Nanobody substitutions against arsenate reductase

The target is arsenate reductase (glutaredoxin) from the Bacteroidota/Chlorobiota group.

Target sequence: MLKIYHNPRCAKSRAGLKYLQDKGLEPEIRLYLKEEFTESELADVLMRMNKAPQEIIRTQEKIYKTNFKGKNFNRDEWIKILIEYPKLIQRPIVVSKHKAIFADPAENMEEIF

Starting nanobody, numbered sequentially along the chain: QVQLVQSGGGLVQAGGSLRLSCAASVRLSSLYLIGWYRQAPGKQRELVADIFDDGDTEYADSGKGRFTISRDNAKNTVYLQMNRLKPEDTAVYYCHALPSGLNMRIAWGQGTQVTVSS

Predicted complex (target, then binder):
Amino acid sequence: MLKIYHNPRCAKSRAGLKYLQDKGLEPEIRLYLKEEFTESELADVLMRMNKAPQEIIRTQEKIYKTNFKGKNFNRDEWIKILIEYPKLIQRPIVVSKHKAIFADPAENMEEIF
Amino acid sequence: QVQLVQSGGGLVQAGGSLRLSCAASVRLSSLYLIGWYRQAPGKQRELVADIFDDGDTEYADSGKGRFTISRDNAKNTVYLQMNRLKPEDTAVYYCHALPSGLNMRIAWGQGTQVTVSS
């Protein structure tokens, strides 16, 4: 099962999807900006990526710089923050049966095949 | 699953216009987005235009200012108006749609050839 956490308005996210399509693959599309993550879903993605929540934050976002930069939150607290502010999540993220990766550049997806 | 039926392609002289149509088997309100990609011979498939559920649009730079995407919700149909066509616009144009909902898949139309002669 192949799934992409996708923002169709984002060129990087579109490039990740195109990479899969060019290989003849048809992933399920998860529109994480329209359909909120559950805590267990995001925790599972992070586990498959082998990453802490802080490692998938788009730190260039104004709301991160204003509200969250330099603050100490535990893992569960960061997961809740990312669910509330999903634009902070790096995209696209591609999930296979065993792994998840940040697919920018799209060549990173060679690690999940 | 969502079926997309395309029409409106063909041969046109440079500077001319064409309107592509894509009829969906479901109400457009059940789609998060619907739009077009194109693929020229020997090139990769590229975005042309999308229209989203909120009515917002996205255009690739190659057609910006010349191409207009619009929809008719009563007919479950989306249109791509292509003006001032150039030979570089020659491609197969594919309608695509993404249904609203969790873990949905992109649906593709059959493709429509557009050929722009110099």

All structures and outcomes here are predictions from a structural model, and none has been verified by measurement.

1. Would D56G, L98G and R105N together be a step backward for this binder? Yes, predicted binding worsens greatly. In the starting nanobody, D56 forms a salt bridge with target R9, L98 rests against target I29 and L31, and R105 lies along target E28 while hydrogen bonding to the target backbone at E26. Glycine has no side chain to offer, but the variant cannot be placed reliably, so no single substitution can be blamed.

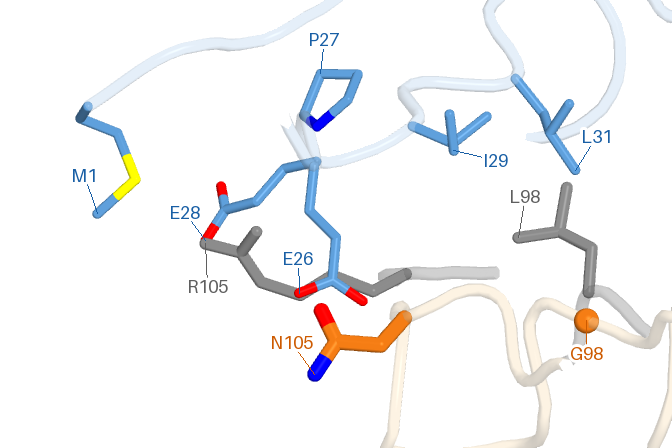
R105N and L98G are overlaid on the earlier pose near target E26, E28, I29 and L31, with old side chains gray, new ones orange and target residues blue. Dashes in these pictures mark polar contacts in a single prediction; the text follows the consensus of the predictions, so the two can differ.

2. Is the variant with D54N, E58D and L98G worse at binding than the starting design? Yes, it is predicted to be far worse, with no dependable pose. D54N removes a charge that pairs with target R9, E58D shortens a side chain grazing target R14, and L98G again strips away a hydrophobic contact. The recurrence makes L98G a suspect without isolating it.

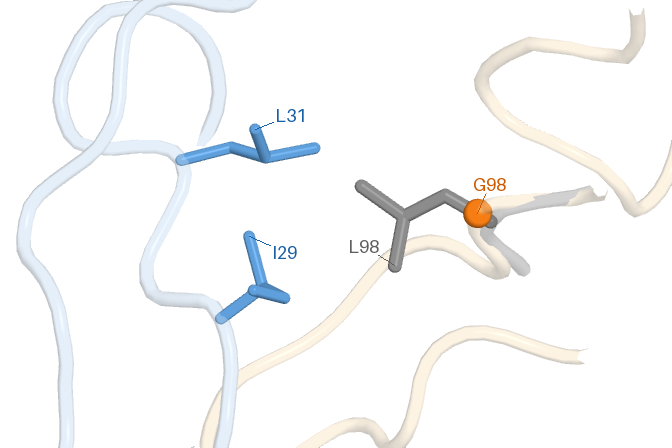
L98G is overlaid on the earlier pose beside target I29 and L31.

3. What do D56Y, L102I and N103D mean for target engagement? Much weaker engagement is predicted. Binder D56 gives up the charge facing target R9, and L102 changes shape beside target R30 and E35. Binder N103, which hydrogen bonds to target K3, becomes an acid next to target E28. Repulsion there is plausible, but the pose is too uncertain to show it.

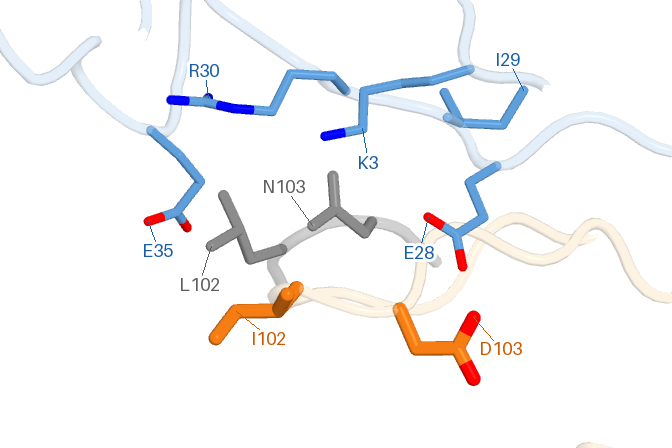
N103D and L102I are overlaid on the earlier pose near target K3, E28, R30 and E35.

4. Is M104Y positive, negative or null for affinity? Strongly negative, by prediction. In the binder's CDR3 loop, M104 makes a backbone hydrogen bond with target I29, on a strand. Tyrosine could in principle make the same bond, yet the variant finds no convincing placement. Its bulky ring may not fit beside the strand.

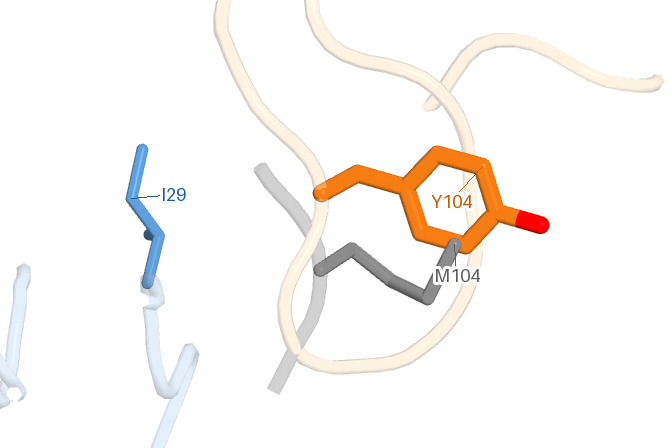
M104Y is shown with target I29.

5. Would L102R with N103S set this binder back? No, it is a predicted step forward, and both substitutions are carried on in the best design so far. Where leucine leans on target R30 and E35, binder R102 forms a salt bridge with target E41 and a hydrogen bond to the target backbone at E36, still touching target R30 despite their like charges. Binder S103 hydrogen bonds to target E28, replacing asparagine's bonds to target K3 and I29. The pair seems to suit this largely acidic patch, though their contributions cannot be separated.

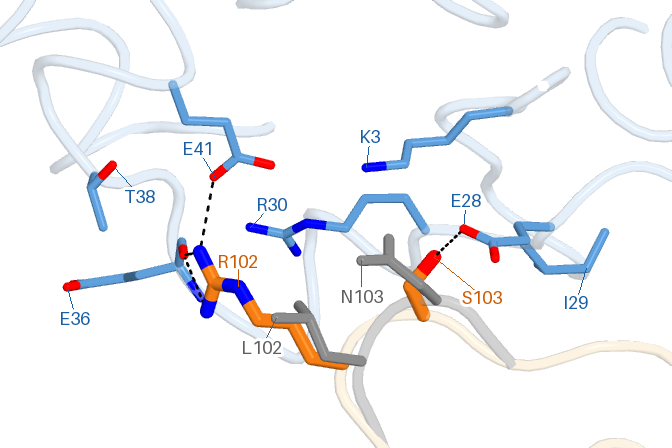
L102R and N103S are shown with target K3, E28, R30, E36 and E41.

6. Does the variant with F52E and D53E bind less well than the best design so far? Yes, far less well in the model, which cannot settle on a pose. In the binder's CDR2, F52 lies against target R9 and D53 pairs with target K34. Acids might seem natural partners for both, but charge apparently cannot make up for the lost ring, the altered reach, or both.

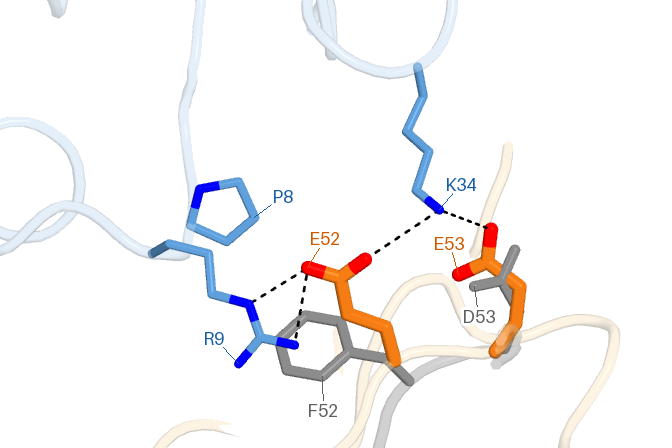
F52E and D53E are shown with target P8, R9 and K34.

7. How does F52Q alone affect target engagement? It is predicted to weaken sharply, leaving no reliable pose. Binder D53 is intact this time, so replacing the phenylalanine is damaging by itself. Flexible, polar glutamine probably cannot provide the flat surface that the ring offers target R9.

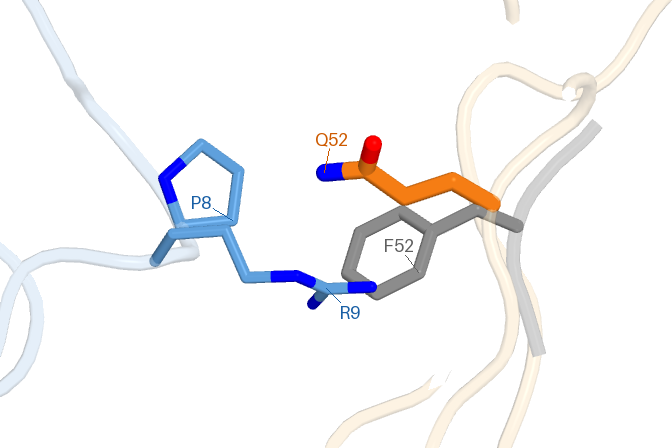
F52Q is shown with target P8 and R9.

8. How do Y32L, F52W and L98I rate for affinity? Strongly negative, as computed. Binder Y32, in CDR1, nestles among target P8, L31 and K34, while binder F52 meets target R9 and binder L98 meets target I29 and L31. All the replacements are hydrophobic, yet the variant has no trustworthy placement, suggesting that shape matters at one or more of these positions.

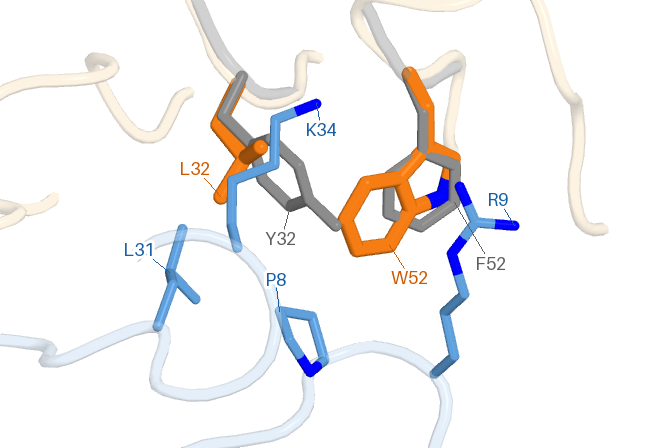
Y32L and F52W are overlaid on the earlier pose near target P8, R9, L31 and K34.

9. Would D53N be a step backward? Yes, modelled binding worsens. Binder D53 forms a salt bridge with target K34, whereas asparagine holds no lasting contact with the target. The side chains are nearly the same size, so the negative charge is probably what counts.

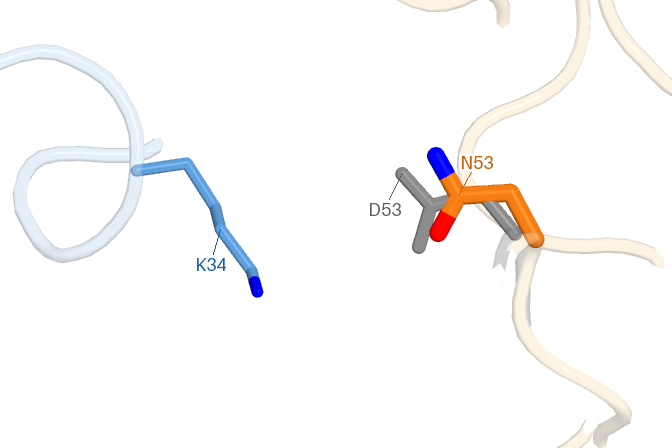
D53N is shown with target K34.

10. Is the F52L variant a poorer binder than the best design so far? Yes, it is predicted to be poorer. Leucine still touches target R9, which gains contacts with binder D50, D56 and E58 but loses its salt bridge to binder D54. Farther away, binder S103 and R105 lose contacts with target E28. Leucine appears to be only a partial stand-in for the ring.

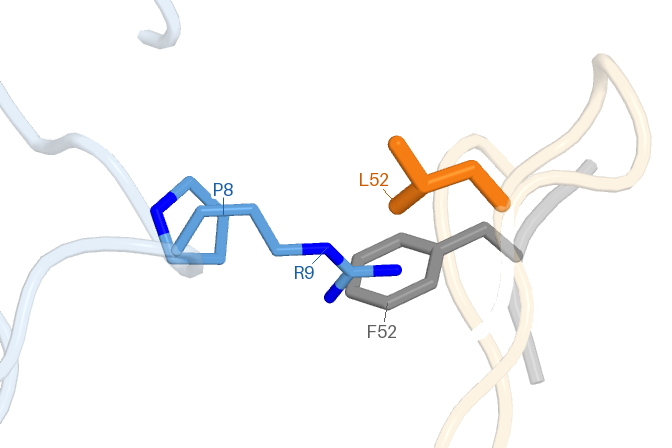
F52L is shown with target P8 and R9.

11. What follows for target engagement from F52Y, D53I and L98S? Much weaker engagement is expected, and no clear pose emerges. The variant adds a hydroxyl to the ring facing target R9, removes the acid facing target K34, and puts a small polar residue where leucine meets target I29 and L31. With those other losses, tyrosine itself cannot be judged.

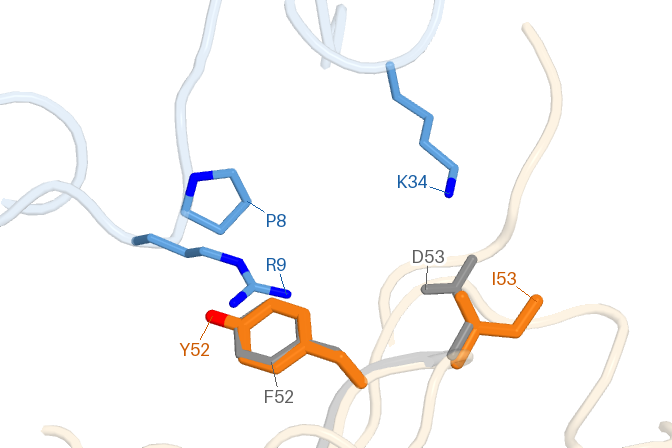
F52Y and D53I are overlaid on the earlier pose near target P8, R9 and K34.

12. Is F52I a gain, a loss or neither for affinity? A large predicted loss. Leucine at this position keeps contact with target R9, but its isomer leaves the binder without a credible pose. Branching close to the backbone may make isoleucine a poorer mimic of phenylalanine, and hydrophobicity alone seems insufficient.

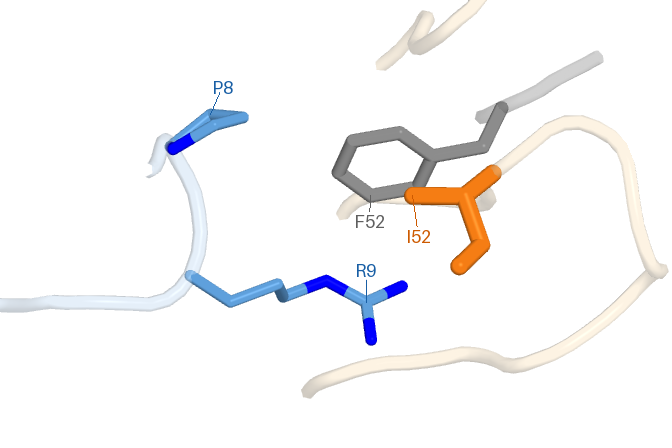
F52I is shown with target P8 and R9.

13. Would S103Y cost this binder ground? Yes, predicted binding declines. Serine's hydrogen bond to target E28 gives way to a ring lying against target K3, E28 and R30, with a hydrogen bond to target E41 and a backbone bond to target I29. These richer contacts do not explain the decline.

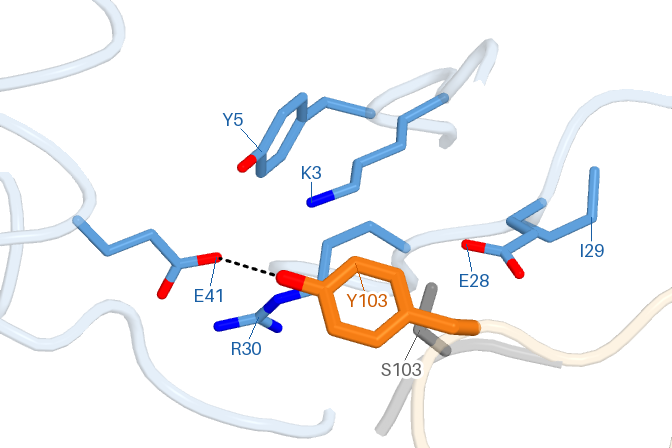
S103Y is shown with target K3, E28, I29, R30 and E41.

14. Is the variant with F52L and S103T worse at binding than the best design so far? Yes, far worse by prediction, with its placement unresolved. F52L alone causes a milder decline, so threonine seems to add to the harm. It keeps a hydroxyl, but its extra methyl group may disturb the fit beside target E28.

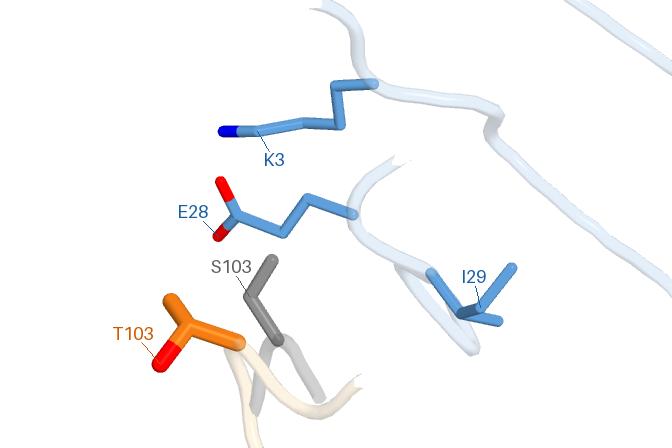
S103T is shown with target K3, E28 and I29.

15. What does I106V do to target engagement? The model expects weaker engagement. At this CDR3 position, both isoleucine and valine sit against target I29, so the contact alone does not explain the difference. The shorter valine may simply fill the space less well.

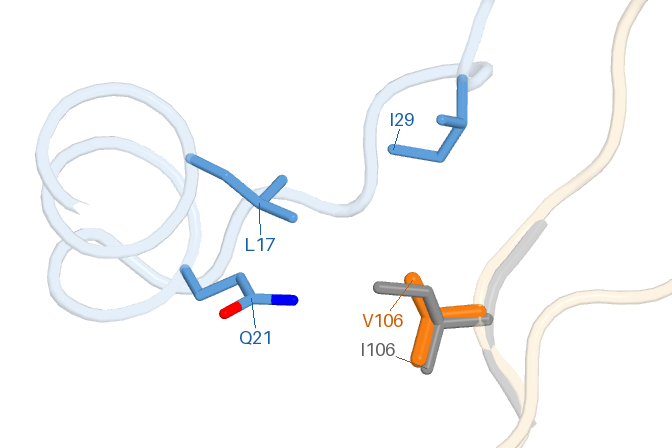
I106V is shown with target L17, Q21 and I29.

16. Are Y32F, L98T and G101P positive, negative or null for affinity? Negative, in the prediction. Binder F32 keeps target P8 but lets go of target L31 and K34, binder T98 has no stable contact, and binder P101 meets target P8, whereas glycine brushes target E35. The nanobody shifts, gaining contacts with target R14 and the I29 backbone while losing its hydrogen bond to target K18 and salt bridge to target K34. Any of the substitutions could drive the move.

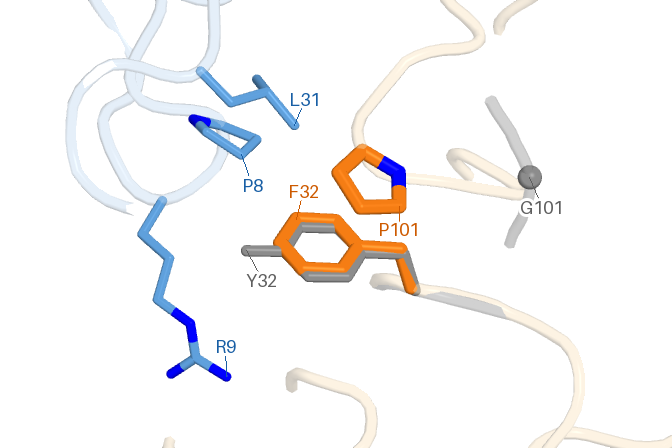
Y32F and G101P are shown near target P8, R9 and L31, with the old binder overlaid on the new pose.

17. Would S100N, M104S and I106D be a step backward? No, predicted binding improves, and all three join the best design so far. Binder D106 still touches target I29 and adds a hydrogen bond to Q21 on a target helix, as does binder framework residue R45. Binder S104 preserves the backbone bond to target I29, and N100 only skims target K34. Meanwhile, binder L98 trades target L31 for P8, and binder D54 loses its salt bridge to target R9. The bonds to target Q21 are a plausible source of the gain, although no substitution is tested alone.

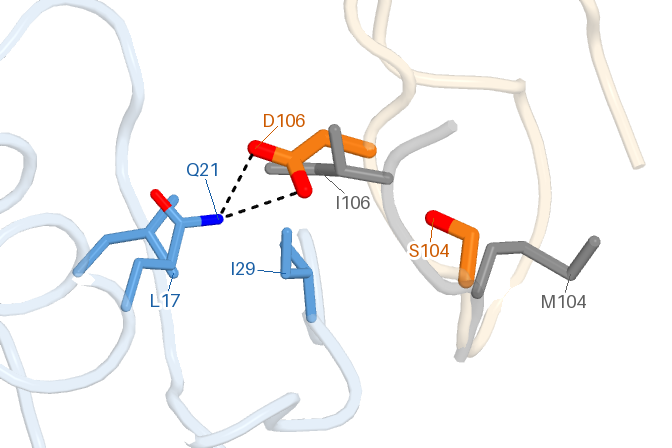
I106D and M104S are shown with target L17, Q21 and I29.

18. Is the E58I variant worse at binding than the best design so far? No, it is predicted to be better, and E58I is kept. Glutamate and isoleucine at this CDR2 position both merely graze target P8, R9 and R14, so the contacts leave the gain unexplained. An uncharged side chain might be easier to shield from water at the interface edge.

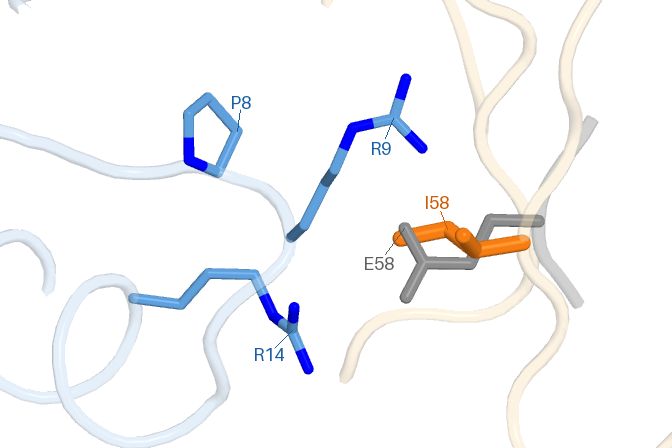
E58I is shown with target P8, R9 and R14.

19. What is the consequence of I58K with D106N for target engagement? Much weaker engagement is predicted, so neither is kept. Binder K58 brings a positive charge near target R9 and R14, while N106 loses the hydrogen bond to target Q21 and only brushes target I29. Binder S104 gains contact with target I29, but binder R45, L47 and L98 lose their respective interactions with target Q21, R14 and P8. Charge repulsion and the lost bonds could both contribute.

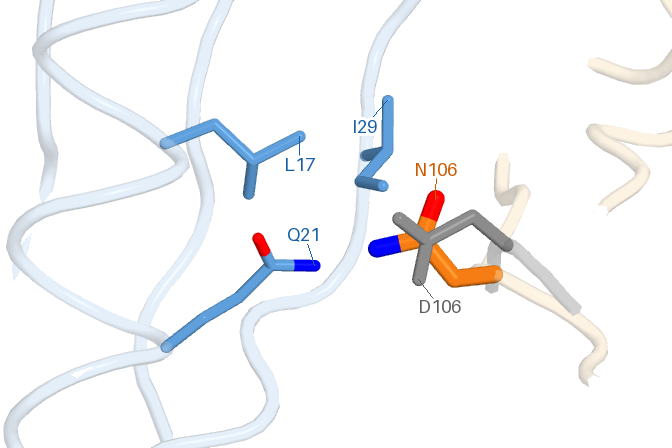
D106N is shown with target L17, Q21 and I29.

The best design overall is variant 18, carrying E58I, S100N, L102R, N103S, M104S and I106D. It is predicted to bind far better than the starting nanobody, with moderate confidence in its modelled interface.

Final sequence: QVQLVQSGGGLVQAGGSLRLSCAASVRLSSLYLIGWYRQAPGKQRELVADIFDDGDTIYADSGKGRFTISRDNAKNTVYLQMNRLKPEDTAVYYCHALPNGRSSRDAWGQGTQVTVSS

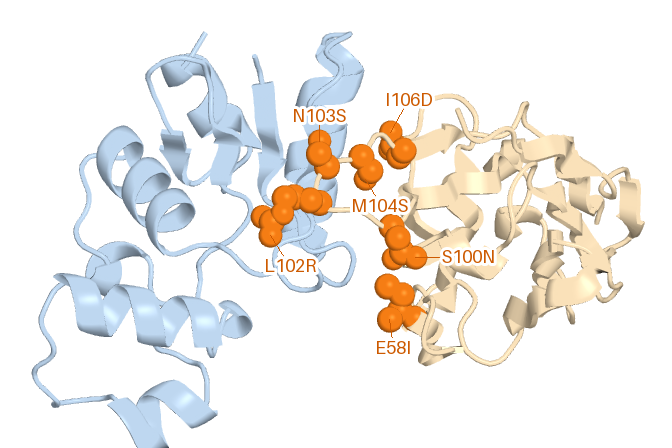
The whole final complex shows the target in pale blue and the binder in pale orange, with side chains that differ from the start as orange spheres.

What does this target want from a binder? Around the target's loop residues P8, R9 and K34, the predictions favor aromatic rings flanked by acids. The clearest cases are binder F52 against target R9 and binder D53 paired with target K34. Binder Y32, L33 and L98 cover target P8, and binder D56 pairs with target R9, though none of these is tested alone. At nearby binder position 58, isoleucine is favored over glutamate.

Along the target strand from E28 to R30, the predictions favor a polar CDR3 that keeps its backbone bond from position 104 to target I29. The preferred combination has small serines at binder positions 103 and 104, R102 reaching target E41, R105 pairing with target E26, and D106 bonding to target Q21. Binder framework residues Q44, R45 and L47 add contacts along the target helix bearing R14, K18 and Q21.

The predictions argue against replacing binder F52, neutralizing D53, putting tyrosine at 103 or 104, or using valine at 106. Less directly, since these come only in combinations, they also disfavor replacing binder Y32 or L98 and pairing lysine at 58 with asparagine at 106.